# Tuning a minibinder against a phosphoribosyltransferase domain

The target is a phosphoribosyltransferase domain-containing protein from Acidobacteriota, possibly a single domain of it. Its binding site combines an exposed strand, a neighbouring helix and nearby loops.

Target sequence: MGEPRVVHSADEIRQRLTDVARLISQDYQGKKLILVGILKGAAFLLADLARLIEGPVDYEFVDVAVSHEDRGEMVHLTFATHIEVSGRHVLVLKDVCHSGVTENYLITHLSQQHPASIEVVALVDRPHLRSVNLHAKYAVFRDETDGYLVGYGLGLEWGQYTNRPELCVIERT

Starting binder sequence: GIKRKTVEIFKKDEDGNLIKLGETYVFDVDPDDPDDLQEFYNQTMIVAHEVAPDEDDVYIRITDLDDQ

Co-folded model of the target and the binder:
């Protein structure tokens, strides 16, 4: 892995989050809103966004893991607590939305409870990498790159770069 | 092109062993068609909910048959 290169400063992230929070506040005014963050990458996004959205905002975290096997894949869904979304408006928060597969699994699972709506918020949306027909209604950043992102809650092994206040790209070698 | 996949649902017992729930399900899916792939993933979650409605720790194994 090469050295990180800053692609979005902390100031830029803060401004974009403020803009996204304003749109969400307008769109969900008077509605029962719950943020569901996909661990671990969406943790910083959820914490900042929840504090910026106007009105009552509930939140939960989930872990959805997809691992590759020799002849396919294993999907593991873990809910530390039962998440109640029946009749609520749900925003699923993802760090990097590329294939959309993880988000789709969670959306289908939560839909069993008949929420009033489900939409996706991405820290970084990369629609050119999509494998499923999934739309991120909100994105802090949207780009057409493939670089590996770190910073703002996104880290390498042992948490390397996770706590950088900016978003950086690392060259894969 | 159309690929054949199997889907198996598991839970983990107290000893950490995977216990199969329900049957092995077979689907034909075109992984190059985003709508078809999305429907396949939707069906796997529907099946998982049917066989494990109250489990909050569920494993889904998807196996590609066309690679045999």
């Amino acid at each position: 892995m090469g050295e990180p290169r800053v692609v979005h400063s902390a100031d830029e992230i803060r401004q974009r989050l403020t803009d996204v929070a304003r749109l969400i506040s307008q769109d969900y005014q008077g509605k029962k809103l719950i943020l569901v963050g996909i661990l671990k990458g969406a943790a910083f996004l959820l914490a900042d966004l929840a504090r910026l959205i106007e009105g009552p905002v509930d939140y939960e975290f989930v872990d959805v893991a997809v691992s590759h096997e020799d002849r396919g894949e294993m999907v593991h869904l873990t809910f530390a607590t039962h998440i109640e979304v029946s009749g609520r408006h749900v925003l699923v928060l993802k760090d990097v939305c590329h294939s959309g597969v993880t988000e789709n699994y969670l959306i289908t699972h939560l839909s069993q409870q008949h929420p009033a709506s489900i939409e996706v918020v991405a820290l970084v949306d990369r629609p050119h990498l999509r494998s499923v027909n999934l739309h991120a209604k909100y994105a802090v950043f949207r780009d057409e790159t493939d670089g590996y992102l770190v910073g703002y809650g996104l880290g390498l092994e042992w948490g390397q770069y996770t706590n950088r206040p900016e978003l950086c790209v690392i060259e894969r070698t | 092109g159309i690929k054949r996949k199997t889907v198996e649902i598991f839970k983990k017992d107290e000893d950490g062993n995977l216990i199969k729930l329900g049957e092995t399900y077979v689907f034909d899916v075109d992984p190059d068609d985003p709508d078809d792939l999305q429907e396949f993933y939707n069906q796997t979650m529907i099946v998982a909910h049917e066989v494990a409605p109250d489990e909050d720790d569920v494993y889904i194994r998807i196996t590609d048959l066309d690679d045999q």

The binder has 68 residues, so every residue numbered 69 or higher belongs to the target. Binder strand 4 pairs with the backbone of target E73, V75 and L77. Binder helix 1 lies across the target helix from V101 to Q112 and reaches the loop from S131 to N133.

All structures and outcomes here come from computational prediction, not measurement. Each round makes one or more swaps in the parent, the best design so far, and is compared with it.

## 1. What does V58->D/I60->T do in strand 4?

Predicted binding is about the same. Both positions keep their backbone hydrogen bonds, to target L77 and V75 respectively, and T60 adds a hydrogen bond to Y105. Strand pairing uses main-chain atoms, which may be why polar side chains are tolerated. The starting design remains the parent.

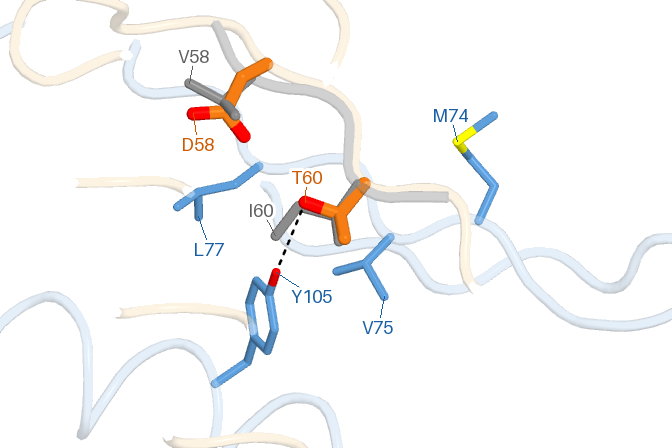
V58->D/I60->T near target M74, V75, L77 and Y105, with old side chains gray, new ones orange and target residues blue. Only one of the repeated predictions is pictured each time, with dashes for its possible hydrogen bonds; the description keeps to bonds found in a majority of the models.

## 2. How does D57->I/I62->L fare in the same strand?

These swaps are expected to leave affinity much as it is, and neither is kept. D57 hydrogen-bonds to target H76 and T78, whereas the nonpolar I57 only rests against T78. L62 keeps the backbone bond to E73 but loses the packing against it.

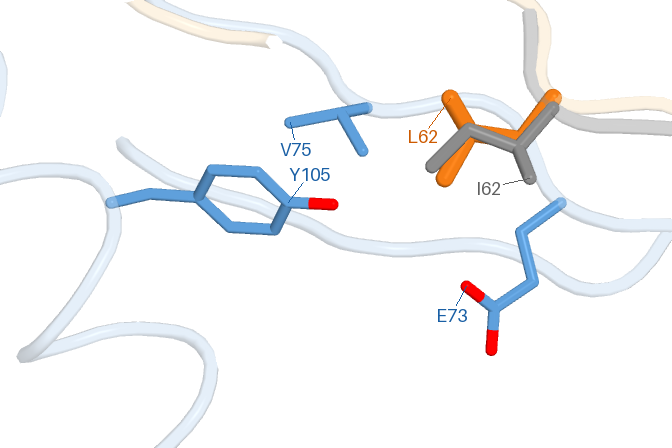
I62->L beside target E73, V75 and Y105.

## 3. What happens with D56->P/L65->V in the flanking loops?

Predicted binding hardly moves, so the parent stands. P56 preserves the backbone bond to target F79, as proline can still accept a hydrogen bond through its carbonyl. L65 only grazes R71, so little is lost when V65 makes no lasting contact.

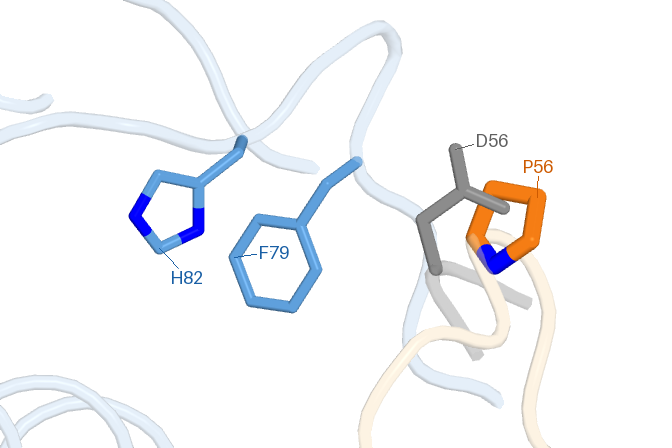
D56->P beside target F79 and H82.

## 4. How does helix 1 take D35->N/T44->Q/H49->R?

The variant is expected to be a far weaker binder and is dropped. In the parent, D35 hydrogen-bonds to target N133, T44 brushes Y105, and H49 leans on Q112. The variant cannot be placed reliably on the target, so its contacts are unknown and no single swap can be blamed.

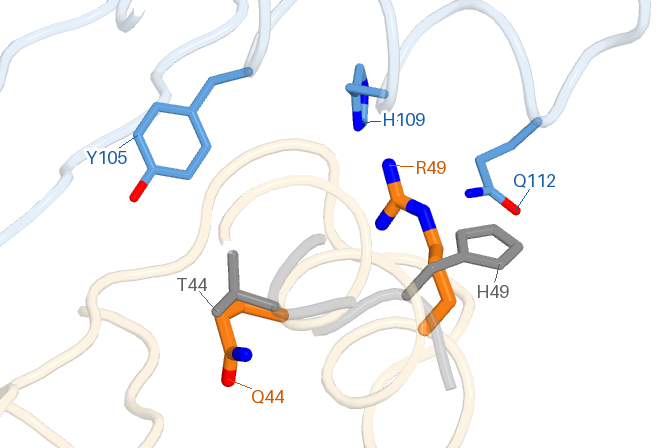
H49->R and T44->Q laid onto the parent's pose, with target Y105, H109 and Q112.

## 5. What comes of D54->E/I62->H?

Expected affinity is essentially unchanged, and the parent stays. Loop position 54 has no stable target contact with either acid. In strand 4, H62 retains the backbone bond and packing with E73 and adds a hydrogen bond to Y105. As in round 1, a new bond to this tyrosine comes without a clear benefit.

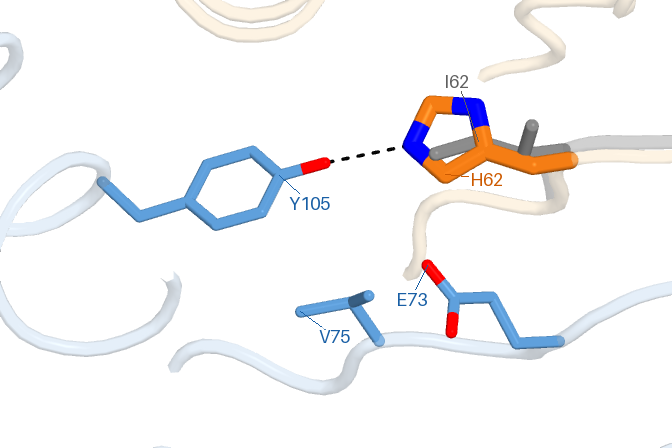
I62->H beside target E73, V75 and Y105.

## 6. What is the effect of Q38->K/N42->T/I60->Y?

Predicted binding is weaker, and the swaps are discarded. In the parent's helix, Q38 hydrogen-bonds to target N104 and the N133 backbone, and N42 to N104 and T108. In the strand, I60 pairs with V75. Disturbing that polar network or crowding the interface with tyrosine could be responsible, but the variant's placement is too uncertain to tell.

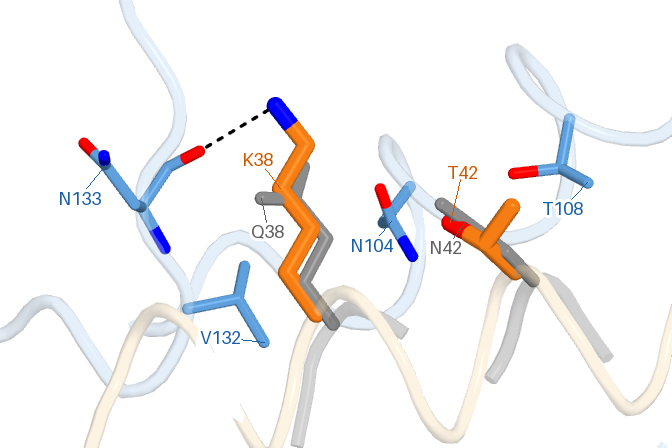
Q38->K/N42->T with target N104, T108, V132 and N133.

## 7. What does L37->N do in helix 1?

This swap is expected to enhance affinity, and the variant becomes the parent. L37 packs against target S131 and V132, while N37 has no persistent contact. The binder shifts, bringing I60 onto Y105 and I62 onto V101. It gives up P34's packing with V132 and the hydrogen bonds from D35 to N133 and Q38 to N104. The gain may therefore come from how the whole binder sits.

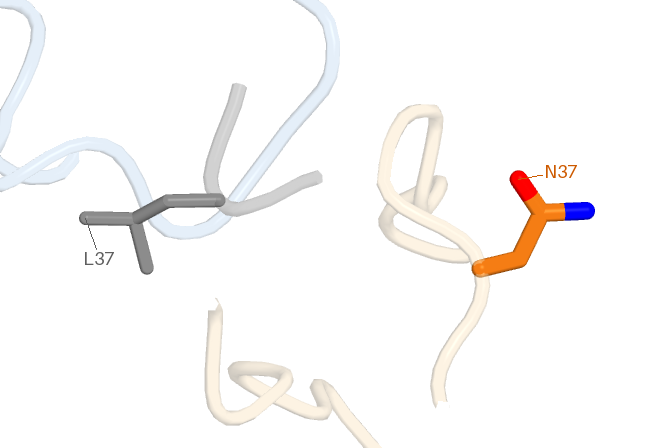
L37->N, with the old binder laid onto the new pose and no target residue close enough to draw.

## 8. How does T63->V/L65->A fare near the binder's end?

The pair is expected to reduce affinity and is not kept. V63 packs against target R71 as T63 does, and position 65 stays out of contact. However, D64 loses its backbone pairing with R71, and I62 its packing with E73, which suggests a loosened end of strand 4.

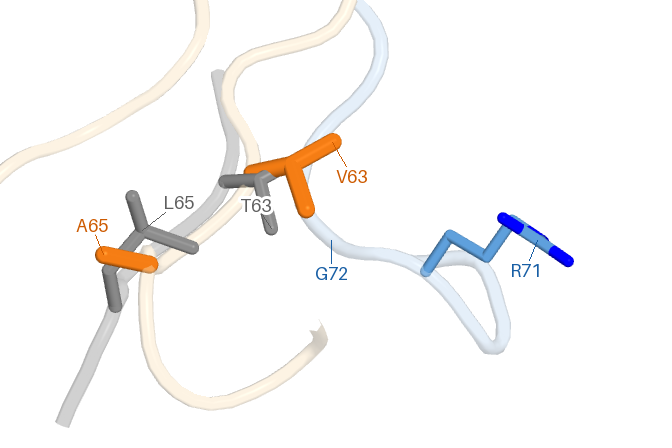
T63->V/L65->A near target R71 and G72.

## 9. What follows from D28->E/V58->L/R61->P?

Predicted binding is weaker, leaving the parent in place. In strand 3, E28 loses a faint contact with target R130. L58 still pairs with L77 but no longer packs against Y105, and P61 gives up arginine's salt bridge to E69 and most of its contact with M74.

The binder shifts, and the backbone bonds from I62 to E73 and D64 to R71 disappear. Proline fits poorly within strands, making it a plausible cause, though it is not tested alone.

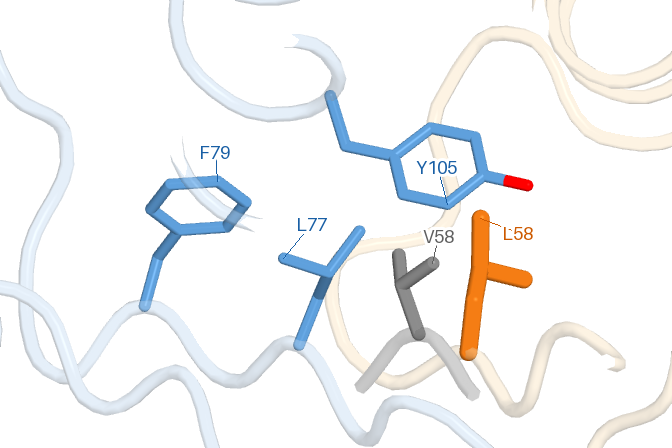
V58->L beside target L77, F79 and Y105.

## 10. What happens with T44->S in helix 1?

The variant is expected to bind about as well as the parent, which stays. T44 lightly touches target N104 and V132, and the smaller serine makes no regular contact. The missing methyl group seems to matter little in this pose.

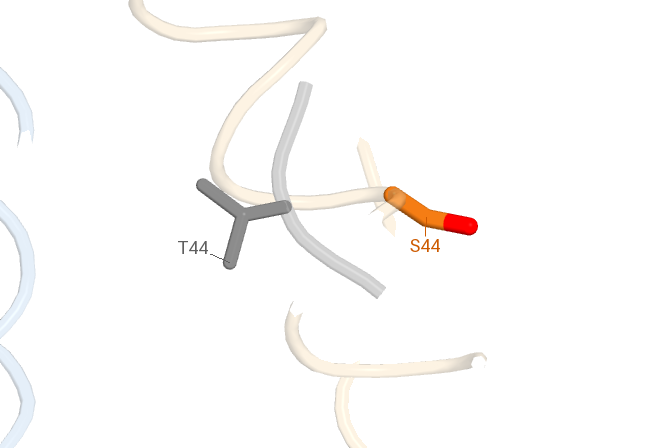
T44->S, with the old binder laid onto the new pose and no target residue near enough to show.

## 11. How does strand 4 take D57->T?

Predicted binding is similar, and the swap is not carried forward. Threonine keeps a hydrogen bond to target T78, but both this position and Y59 lose theirs to H76. Together with round 2, this suggests that hydrogen bonds to H76 are dispensable.

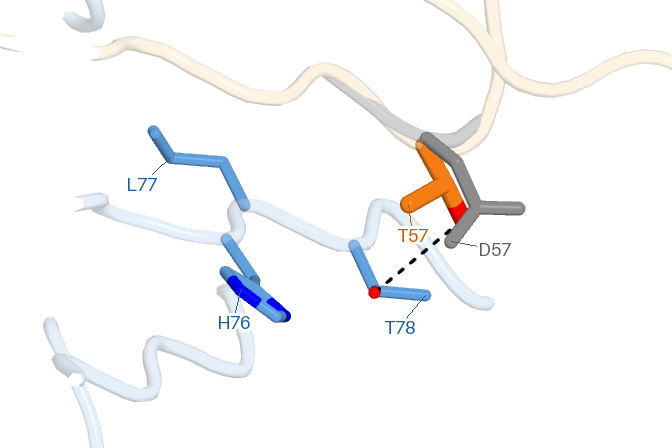
D57->T beside target H76, L77 and T78.

## 12. What comes of E39->N/N42->S/A48->V in helix 1?

The result is expected to be a stronger binder and becomes the parent. None of the new side chains contacts the target steadily, and of the old ones only N42 grazes it, at N133. Elsewhere, Y41 gains a hydrogen bond to the V101 backbone and packing with N104, while H49 settles against T108. The effect appears indirect, and the contacts do not reveal which swap matters.

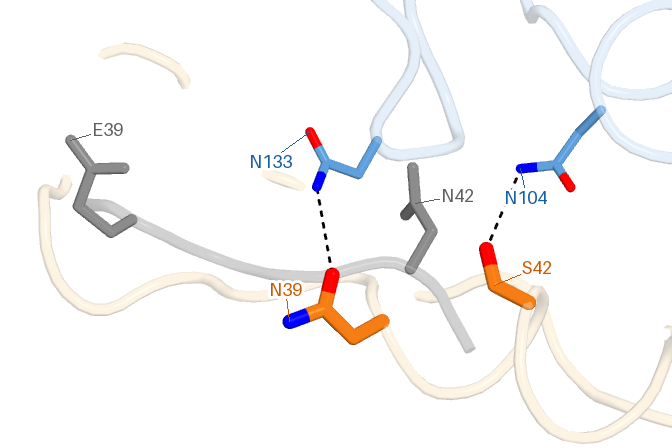
E39->N/N42->S with target N104 and N133, the old binder laid onto the new pose.

## 13. What does E55->H do in the loop before strand 4?

It is expected to reduce affinity, so E55 stays. Either side chain merely brushes target F79, yet the binder shifts and Y41 loses its hydrogen bond to V101 and its packing with N104 and V132. Removing a negative charge might alter the seating, but the local contacts offer no explanation.

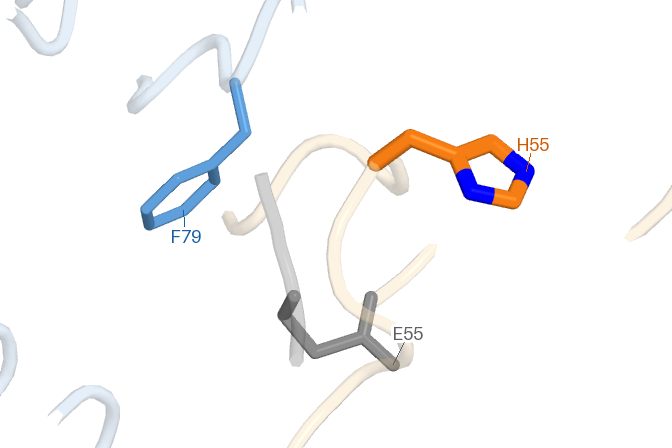
E55->H near target F79, with the old binder laid onto the new pose.

## 14. How does E55->V/R61->Y fare?

Predicted binding is weaker, and both swaps are dropped. V55 loses the light touch on target F79. Y61 packs against E69, R71 and M74, but a hydrogen bond replaces the salt bridge to E69. Y41 again loses its bond to V101 and its packing with N104. Loss of the charge at 55 would fit both this round and round 13, although Y61 may contribute.

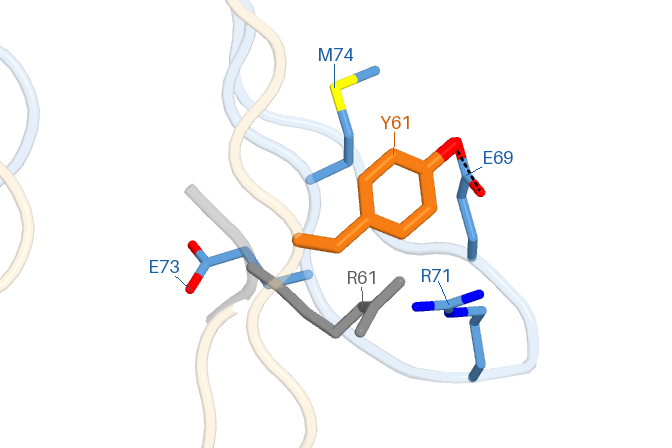
R61->Y among target E69, R71, E73 and M74.

## 15. What is the effect of Y25->K/H49->D?

Predicted binding is far stronger, and this variant becomes the parent. Position 25, in strand 3, has no stable target contact before or after. In helix 1, H49 packs against target Y105, T108, H109 and Q112, whereas D49 both packs against and hydrogen-bonds to H109 and Q112.

At the helix's other end, P34 regains V132, D35 regains N133, and N37 bonds to the S131 backbone, although Y41 loses its bond to V101. A short carboxylate plausibly suits the hydrogen-bond donors of H109 and Q112, but a contribution from K25 cannot be excluded.

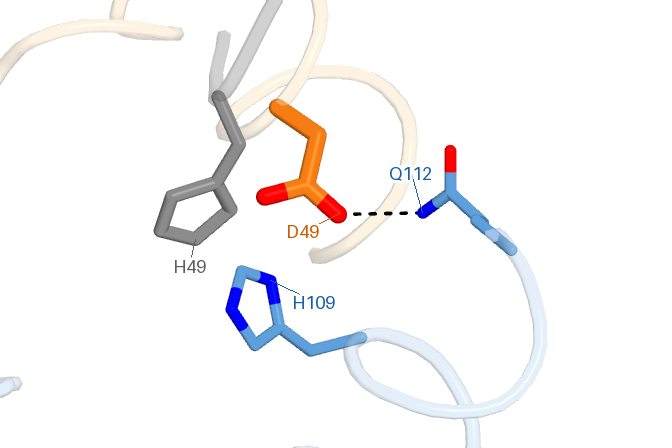
H49->D with target H109 and Q112, the old binder laid onto the new pose.

## 16. How does helix 1 take Q38->Y/M45->D?

These swaps are expected to reduce affinity greatly and are discarded. Y38 still touches target N104 and V132 but loses glutamine's side-chain hydrogen bonds to N104 and the N133 backbone. M45 reaches L77, F79, Y105, T108 and H109, while D45 reaches only Y105 and T108. D49 also loses its bond to H109. Putting a charge in this largely nonpolar groove is probably costly, though the two swaps are not separated.

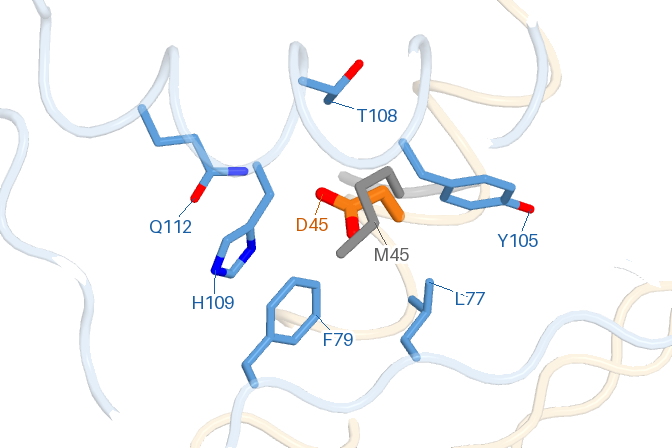
M45->D among target L77, F79, Y105, T108, H109 and Q112.

## The resulting design

The best design comes from round 15 and carries Y25->K/L37->N/E39->N/N42->S/A48->V/H49->D. Its predicted binding is far stronger than the starting design's, and its interface is modelled with confidence.

Final sequence: GIKRKTVEIFKKDEDGNLIKLGETKVFDVDPDDPDDNQNFYSQTMIVVDEVAPDEDDVYIRITDLDDQ

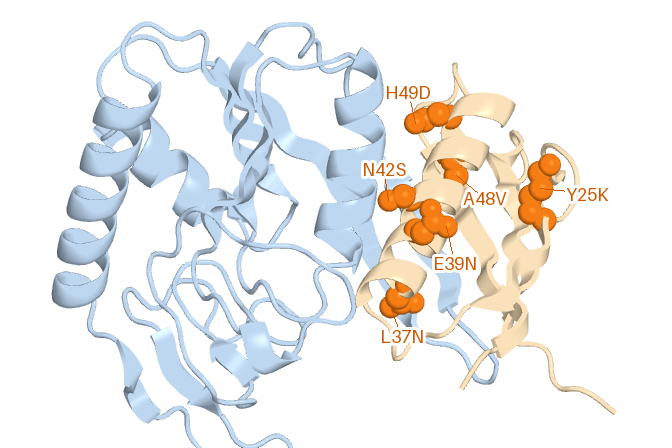
The final complex, with the target pale blue, the binder pale orange and side chains that differ from the start as orange spheres.

## What this target wants from a binder

The predictions favor unbroken backbone pairing from binder positions 56, 58, 60, 62 and 64 to target F79, L77, V75, E73 and R71. Several side chains along this stretch can vary, provided the pairing survives.

On helix 1, they favor a long nonpolar residue at 45 between the target's strand and helix, with aromatic Y41 against V101, Y105 and V132. Polar groups surround this core: D35, N37 and Q38 face the loop from S131 to N133, S42 bonds to N104 and T108, and D49 to H109 and Q112. Of these, only N37 is tested alone, and Y41 is never varied.

The predictions also favor keeping E55 and R61. On the evidence of combined swaps, they argue against proline within strand 4, aspartate at 45, lysine or tyrosine at 38, arginine at 49, and changes that loosen the pairing with target R71.